Substitutions in a minibinder against an MGMT family protein

Our target is an MGMT family protein from Xanthomonadales, or possibly one domain of it: MAATSSSDESTRRILAAVRAIPPGQVAGYGEVAHRAGLPGRARLAARVLAGNGDPELPWHRVLRADGRIAFPEGSAGYREQCQRLRAEGVRVEGGRVKRQRGPRDLDEAVWGPDSGA

Our starting design is a helical minibinder of 88 residues: SMRATRRLLERMARVLARHLGEREARELLADVREALRMLDELERMHRAGDPDFFHRYLPLMRYVDAINTGFRAWKRARRAAGLPDPDD

Here is the predicted structure of the unmutated complex.
Amino acid sequence: MAATSSSDESTRRILAAVRAIPPGQVAGYGEVAHRAGLPGRARLAARVLAGNGDPELPWHRVLRADGRIAFPEGSAGYREQCQRLRAEGVRVEGGRVKRQRGPRDLDEAVWGPDSGA
Amino acid sequence: SMRATRRLLERMARVLARHLGEREARELLADVREALRMLDELERMHRAGDPDFFHRYLPLMRYVDAINTGFRAWKRARRAAGLPDPDD
Repeated sequence: MAATSSSDESTRRILAAVRAIPPGQVAGYGEVAHRAGLPGRARLAARVLAGNGDPELPWHRVLRADGRIAFPEGSAGYREQCQRLRAEGVRVEGGRVKRQRGPRDLDEAVWGPDSGA
Repeated sequence: SMRATRRLLERMARVLARHLGEREARELLADVREALRMLDELERMHRAGDPDFFHRYLPLMRYVDAINTGFRAWKRARRAAGLPDPDD
């Protein structure tokens, strides 16, 4: 098995996992790596995001494991990530994202569309 | 800043290079060197006025934070195992 081929596949899987995070939701680097089939590879996920040139990649939805914004408060990076997250309805307080329940957790008694009737 | 980021990465590299018998130190050093390579490219983009600079800058700073987190965790694990401070 060629190592180059395996590395390209890991990159594709990580980017797909990031693109799959819906607006208004967030994931940690470890979660992204896990969803990409690469458990324990959080730093690899961060590297892949850093090396990707797609300006539409939703990098702002990826956080540290503790939910913190990884930029110093007052920096341009901090403001940019916070602005993008807040535009999507994500609450950011004291440099930390407040993880929200799913939009239907409280208003749905049962899983699925039939419960909405 | 990019200058402060470079100083941090270079400091980590100097420390890690003295501990290459440890697998985690080798893995962290590889990440530090990759981040330095990316920082070189980012500096070239900045000088060239590349409009994608900011969008490349932010994910790189996040990668540096992940590396620094791993570096601090490595030092904590050494302390818990009774090993000397790697900075000395």

Let's look at the site. On one side, a target helix presents Arg43 and Arg47 alongside the small residues Ala46, Ala50 and Gly51. On the other, the target's Tyr29, Trp59, Val62, Ala70 and Phe71 form a largely hydrophobic patch, with Arg64 nearby. The binder's second helix meets the first of these surfaces, while its third helix reaches both.

Every gain, loss or unchanged result here, like every structure, comes from computation rather than measurement. We compare each mutant with its parent, the best design up to that point.

1. We begin with Met38Trp + Ala66Leu. In the parent, Met38 rests against target Ala50, and Ala66 just grazes target Arg43 and Ala46. The result is a large predicted loss. Trp38 lies against target Gly51 and Leu66 against target Tyr29, while binder Arg62 loses its hydrogen bonds to that tyrosine and to the backbone of target Trp59. The added bulk may disturb the fit, though we cannot divide the blame from this pair alone.

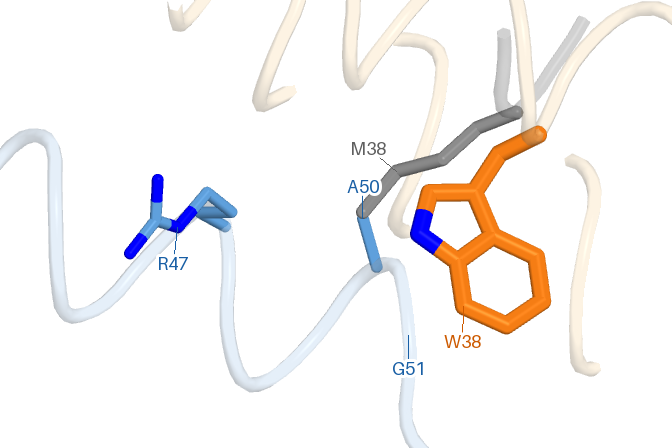
Met38Trp near target Arg47, Ala50 and Gly51, with the old side chain in gray, the new one in orange and target residues in blue. Each close-up shows one of several predicted models, with close polar atoms joined by dashes; the description keeps to bonds found in a majority of the models.

2. Next is Thr69Asp, at a third-helix position with no consistent target contact. The predicted effect is neutral, so we keep the parent. Asp69 only brushes target Arg64, and binder Asp65 stops resting on target Ala70. A negative charge near an arginine sounds attractive, but no new salt bridge forms, which may be why nothing is gained.

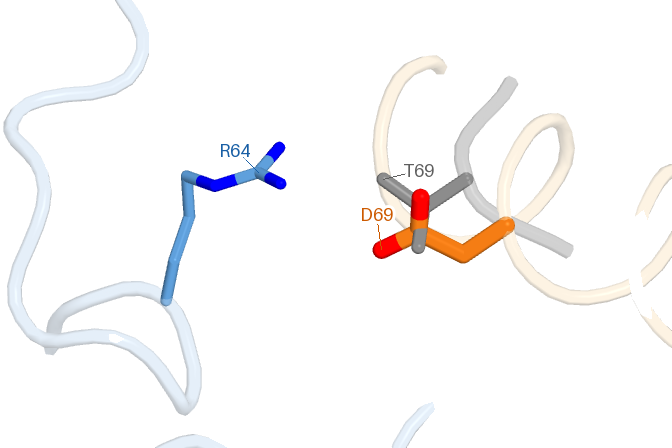
Thr69Asp, shown with target Arg64.

3. Now consider Glu34Arg + Asp65Ile. Glu34 lies along target Arg47, while Asp65 forms a salt bridge with target Arg64 and touches Ala70. The predicted effect is strongly negative. This mutant cannot be placed reliably on the target, so we have no new contacts to read. Both substitutions remove an acid beside a target arginine, and one puts a like charge there, so poorer charge matching is a plausible cause.

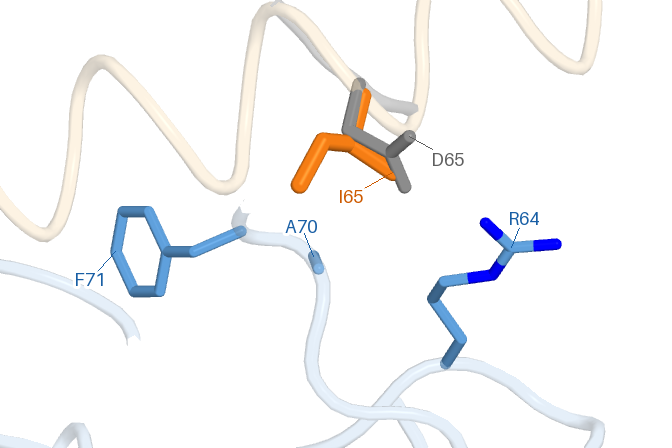
Asp65Ile, with the mutant laid onto the parent's pose beside target Arg64, Ala70 and Phe71.

4. Leu58Gln changes a third-helix residue that nestles among target Trp59, Phe71, Gly77 and Glu80. We get a predicted loss. Of those partners, Gln58 retains only Phe71, and binder Arg62 loses its hydrogen bond to the backbone of target Val62. A polar amide is probably a poor replacement for leucine against these aromatic rings.

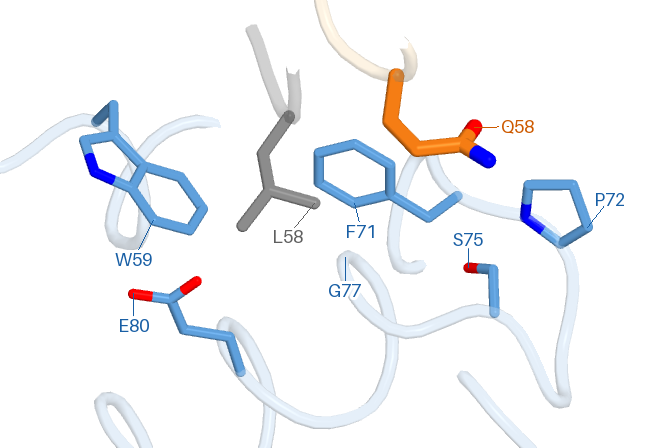
Leu58Gln among target residues including Trp59, Phe71, Gly77 and Glu80.

5. With Leu28Arg we turn to the second helix, where Leu28 leans on target Arg43. The predicted loss is large, and no dependable bound arrangement emerges. Leucine can lie against the hydrocarbon stem of an arginine without any charge penalty. Another arginine likely brings repulsion to the same spot.

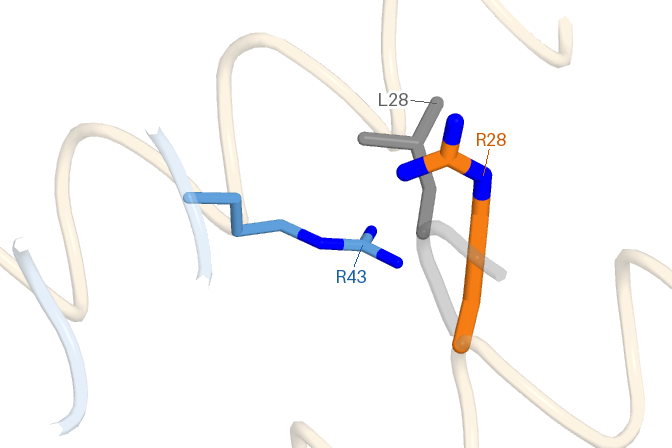
Leu28Arg, shown with target Arg43.

6. Take Arg23Glu + Arg62Met. Arg23 has no lasting contact with the target. Arg62 sits against target Tyr29, Ala70 and Phe71, and hydrogen bonds to Tyr29 and the backbones of Trp59 and Val62. Here we see a large predicted gain, and this mutant becomes the parent. Glu23 stays off the interface, while Met62 fits against target Tyr29, Trp59, Val62, Ala70 and Phe71. Methionine may fill this hydrophobic patch without the cost of stripping water from a charge, a cost that hydrogen bonds do not always repay. Glu23 could also help by making the binder less positive, and the two effects are not separated.

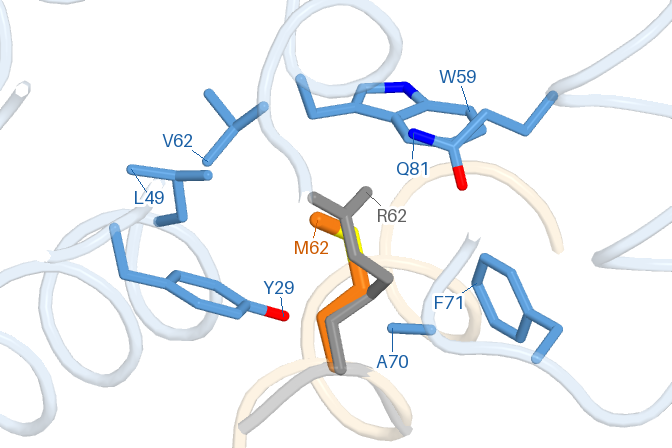
Arg62Met among target residues including Tyr29, Trp59, Val62, Ala70 and Phe71.

7. Met38Asn replaces the second-helix side chain that covers target Ala50. Its predicted effect is strongly negative. Asn38 makes only glancing contact with target Ala50 and Gly51. Being shorter and more polar, it probably cannot cover this small nonpolar surface as methionine does.

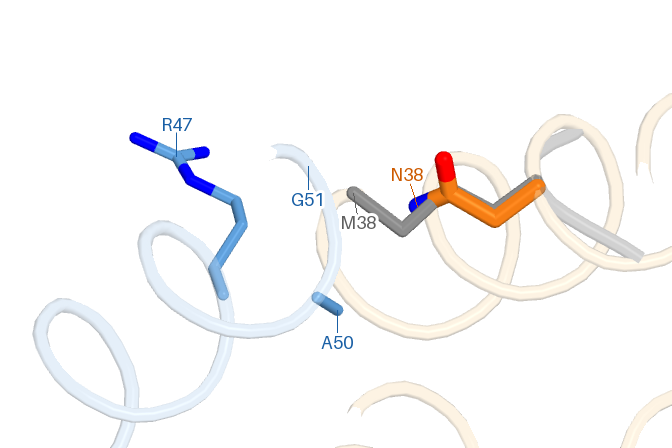
Met38Asn near target Arg47, Ala50 and Gly51.

8. In Asp31Ala + Asp65Ile, both original residues form salt bridges, Asp31 with target Arg43 and Asp65 with target Arg64. A large predicted loss follows. Ala31 scarcely reaches Arg43, and Ile65 settles against target Phe71. Binder Glu34 picks up a salt bridge with target Arg47, apparently without making up the difference. The original charge pairs seem valuable, though we cannot say which matters more.

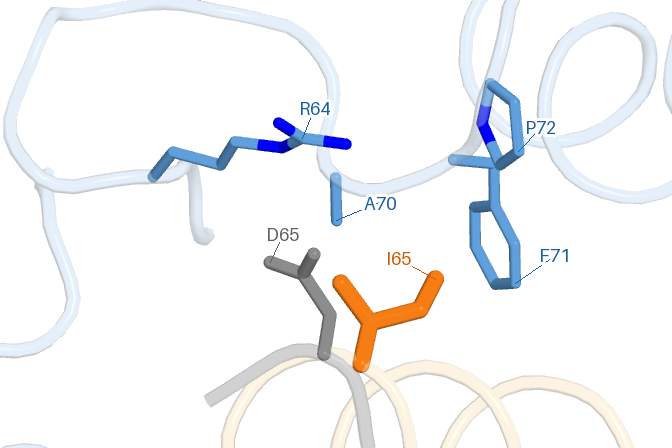
Asp65Ile near target Arg64, Ala70, Phe71 and Pro72.

9. Next comes Leu28Val + Arg56Tyr. Leu28 rests on target Arg43, and Arg56 skims target Ala50, Asn52 and Gly53. The pair gives a large predicted loss. Val28 still touches Arg43, and Tyr56 lies on Gly53. Elsewhere some contacts appear, but binder Glu24 loses a salt bridge with target Arg43, Leu58 leaves target Glu80, and Met62 leaves target Trp59. Either substitution might be shifting the binder into a poorer fit.

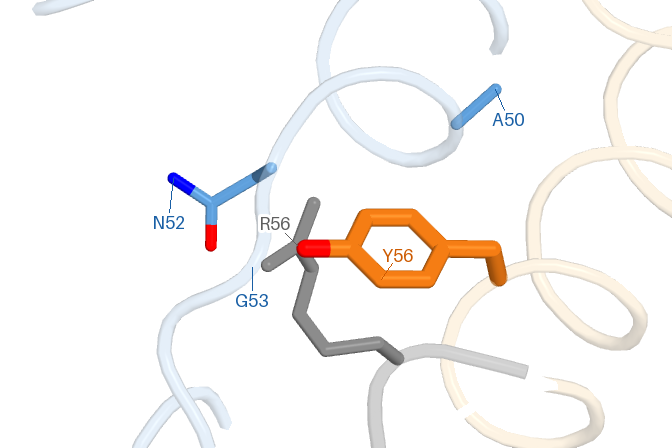
Arg56Tyr near target Ala50, Asn52 and Gly53.

10. Glu22Asp shortens an acidic side chain in a binder loop that makes no regular contact with the target. The predicted effect is positive, and we carry the substitution forward in a new parent. Asp22 has no regular target partner either, so the contacts do not explain the gain. An effect on the shape of the loop is one possibility.

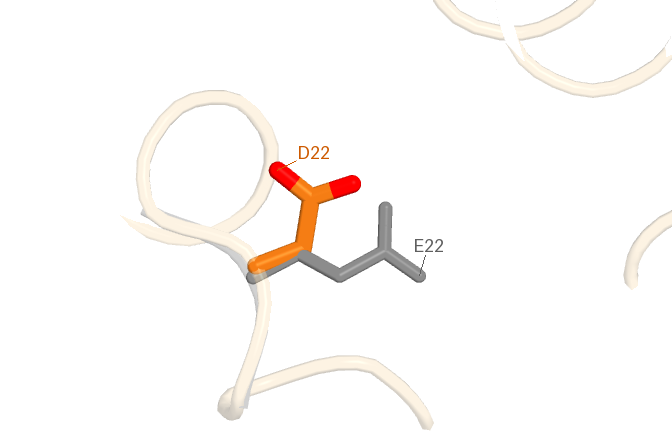
Glu22Asp, with no target residue close enough to be drawn.

11. Tyr63Lys + Asp65Tyr alters the third helix. Tyr63 spans target Ala46, Arg47 and Ala50, while Asp65 pairs with target Arg64 and touches Ala70. The outcome is a large predicted loss, with the binder's placement too uncertain to assign contacts. Lysine trades an aromatic surface for a positive charge near target Arg47, and tyrosine at 65 cannot keep the salt bridge. Either could be responsible.

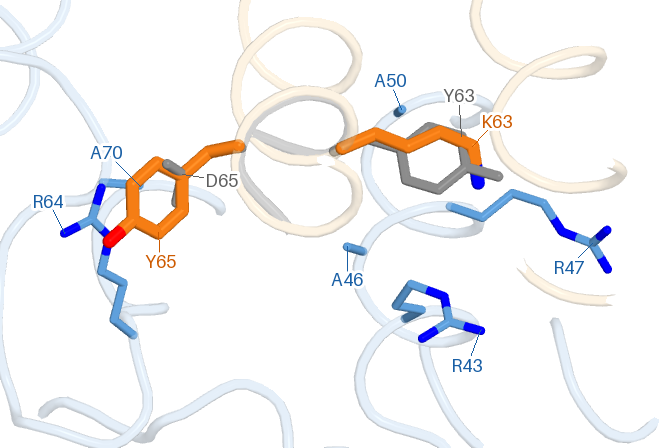
Tyr63Lys + Asp65Tyr laid onto the parent's pose, with target residues including Ala46, Arg47, Ala50 and Arg64.

12. Now we have Ala48Arg + Tyr57Phe, in the second and third helices respectively. Neither original residue engages the target consistently. The prediction is essentially unchanged, and the parent stays. Arg48 and Phe57 also remain out of steady contact, which presumably explains why the pair is tolerated.

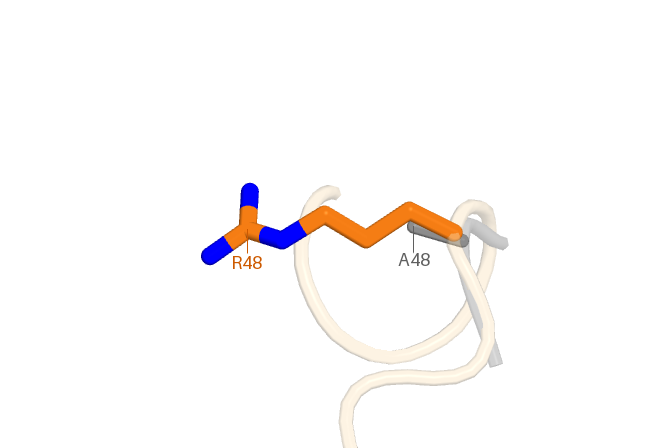
Ala48Arg, with no target residue near enough to appear.

13. Consider Glu27Arg + Phe54Ile. Glu27 lightly touches target Arg43, and Phe54, which began against target Ala76, rests on target Glu80 in this parent. The predicted effect is negative. Arg27 puts its positive charge close to Arg43, while Ile54 holds no stable contact with the target. Repulsion, lost packing or both could account for the result.

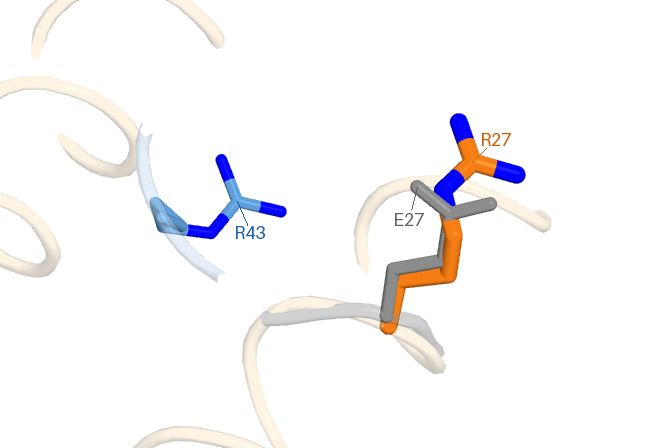
Glu27Arg, shown with target Arg43.

14. Met38Trp now appears by itself, again replacing the methionine on target Ala50. It produces a large predicted loss. Trp38 sits on target Gly51 instead, binder His55 loses target Pro55, and binder Met62 loses target Val62. So tryptophan is enough to do harm in this parent, without Ala66Leu. Together with the asparagine result, this suggests that the position needs a flexible, nonpolar side chain of moderate size.

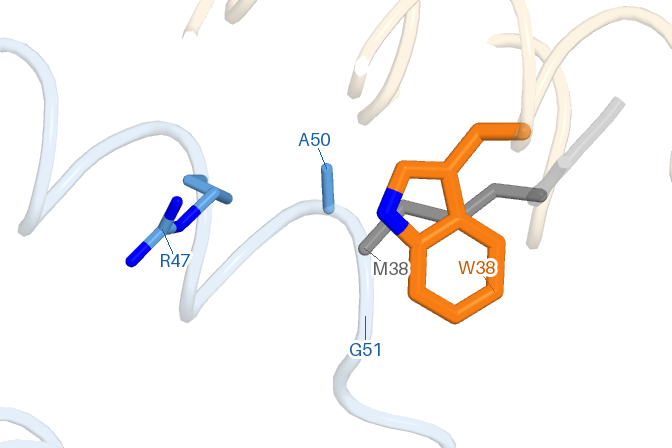
Met38Trp beside target Arg47, Ala50 and Gly51.

15. Leu60Phe enlarges a third-helix residue that only grazes target Ala50. We find no appreciable predicted change, and retain the parent. Phe60 touches Ala50 just as lightly. The position seems peripheral enough to accept a ring without making use of it.

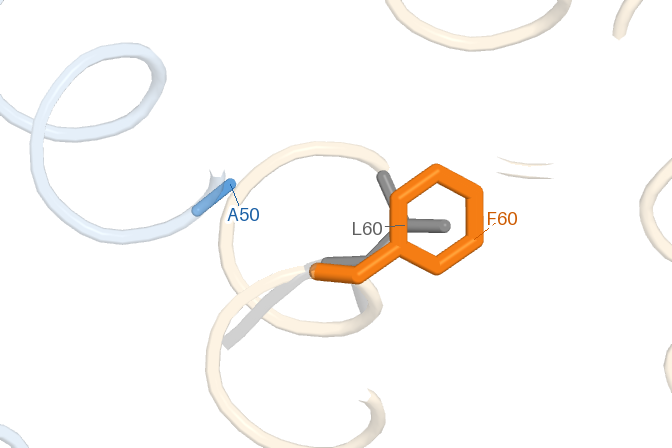
Leu60Phe, shown with target Ala50.

16. Arg56Gln removes a positive charge from a residue in faint contact with target Ala50, Gly51, Asn52 and Gly53. The predicted effect is strongly negative. Gln56 still brushes all of these but Gly51, so the contacts offer little explanation for a loss this large. Arginine's charge or length may matter, which would also fit the earlier mutant containing Arg56Tyr.

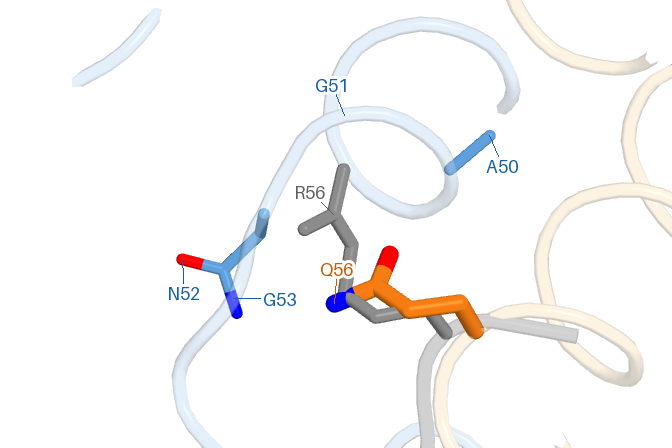
Arg56Gln near target Ala50, Gly51, Asn52 and Gly53.

The best design overall is mutant 10, carrying Glu22Asp + Arg23Glu + Arg62Met. It shows a large predicted gain over the start, and its interface is modelled with confidence.

Here is its sequence: SMRATRRLLERMARVLARHLGDEEARELLADVREALRMLDELERMHRAGDPDFFHRYLPLMMYVDAINTGFRAWKRARRAAGLPDPDD

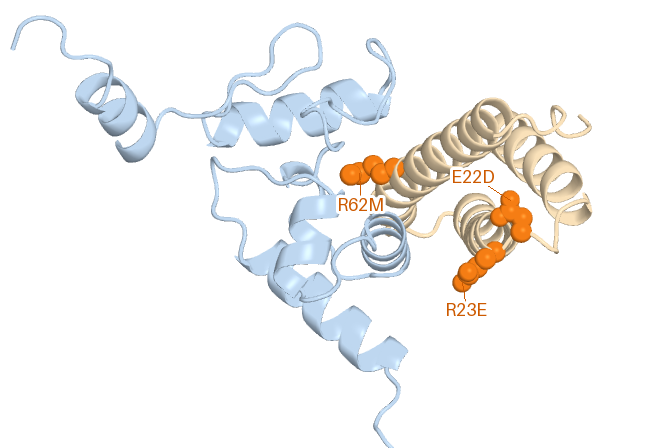
The whole final complex, with the target in pale blue, the binder in pale orange and the side chains changed by Glu22Asp + Arg23Glu + Arg62Met as orange spheres.

So what does this target want? At its hydrophobic patch, the predictions favor nonpolar side chains from the binder's third helix: Leu58 against target Trp59 and Phe71, Met61 against Phe71, and Met62 against Tyr29, Trp59, Val62 and Phe71. Remember that Met61 is never varied and that Met62 arrives together with Glu23. Around target Ala50, they favor methionine at binder position 38, with Tyr63 covering the same helix. Binder Phe54, His55 and Pro59 complete the packing.

Near the target's arginines, the predictions favor acidic or nonpolar partners: binder Asp31 and Leu28 at Arg43, Glu34 at Arg47, and Asp65 at Arg64, although the evidence for these acids comes from paired substitutions. They also favor Arg56 and Asp22 in the binder, for reasons the contacts leave open.

The changes to avoid, according to these predictions, are new positive charges facing the target's arginines, removal of the salt-bridging aspartates, a polar amide at binder position 58, and either a short polar side chain or a bulky ring at position 38.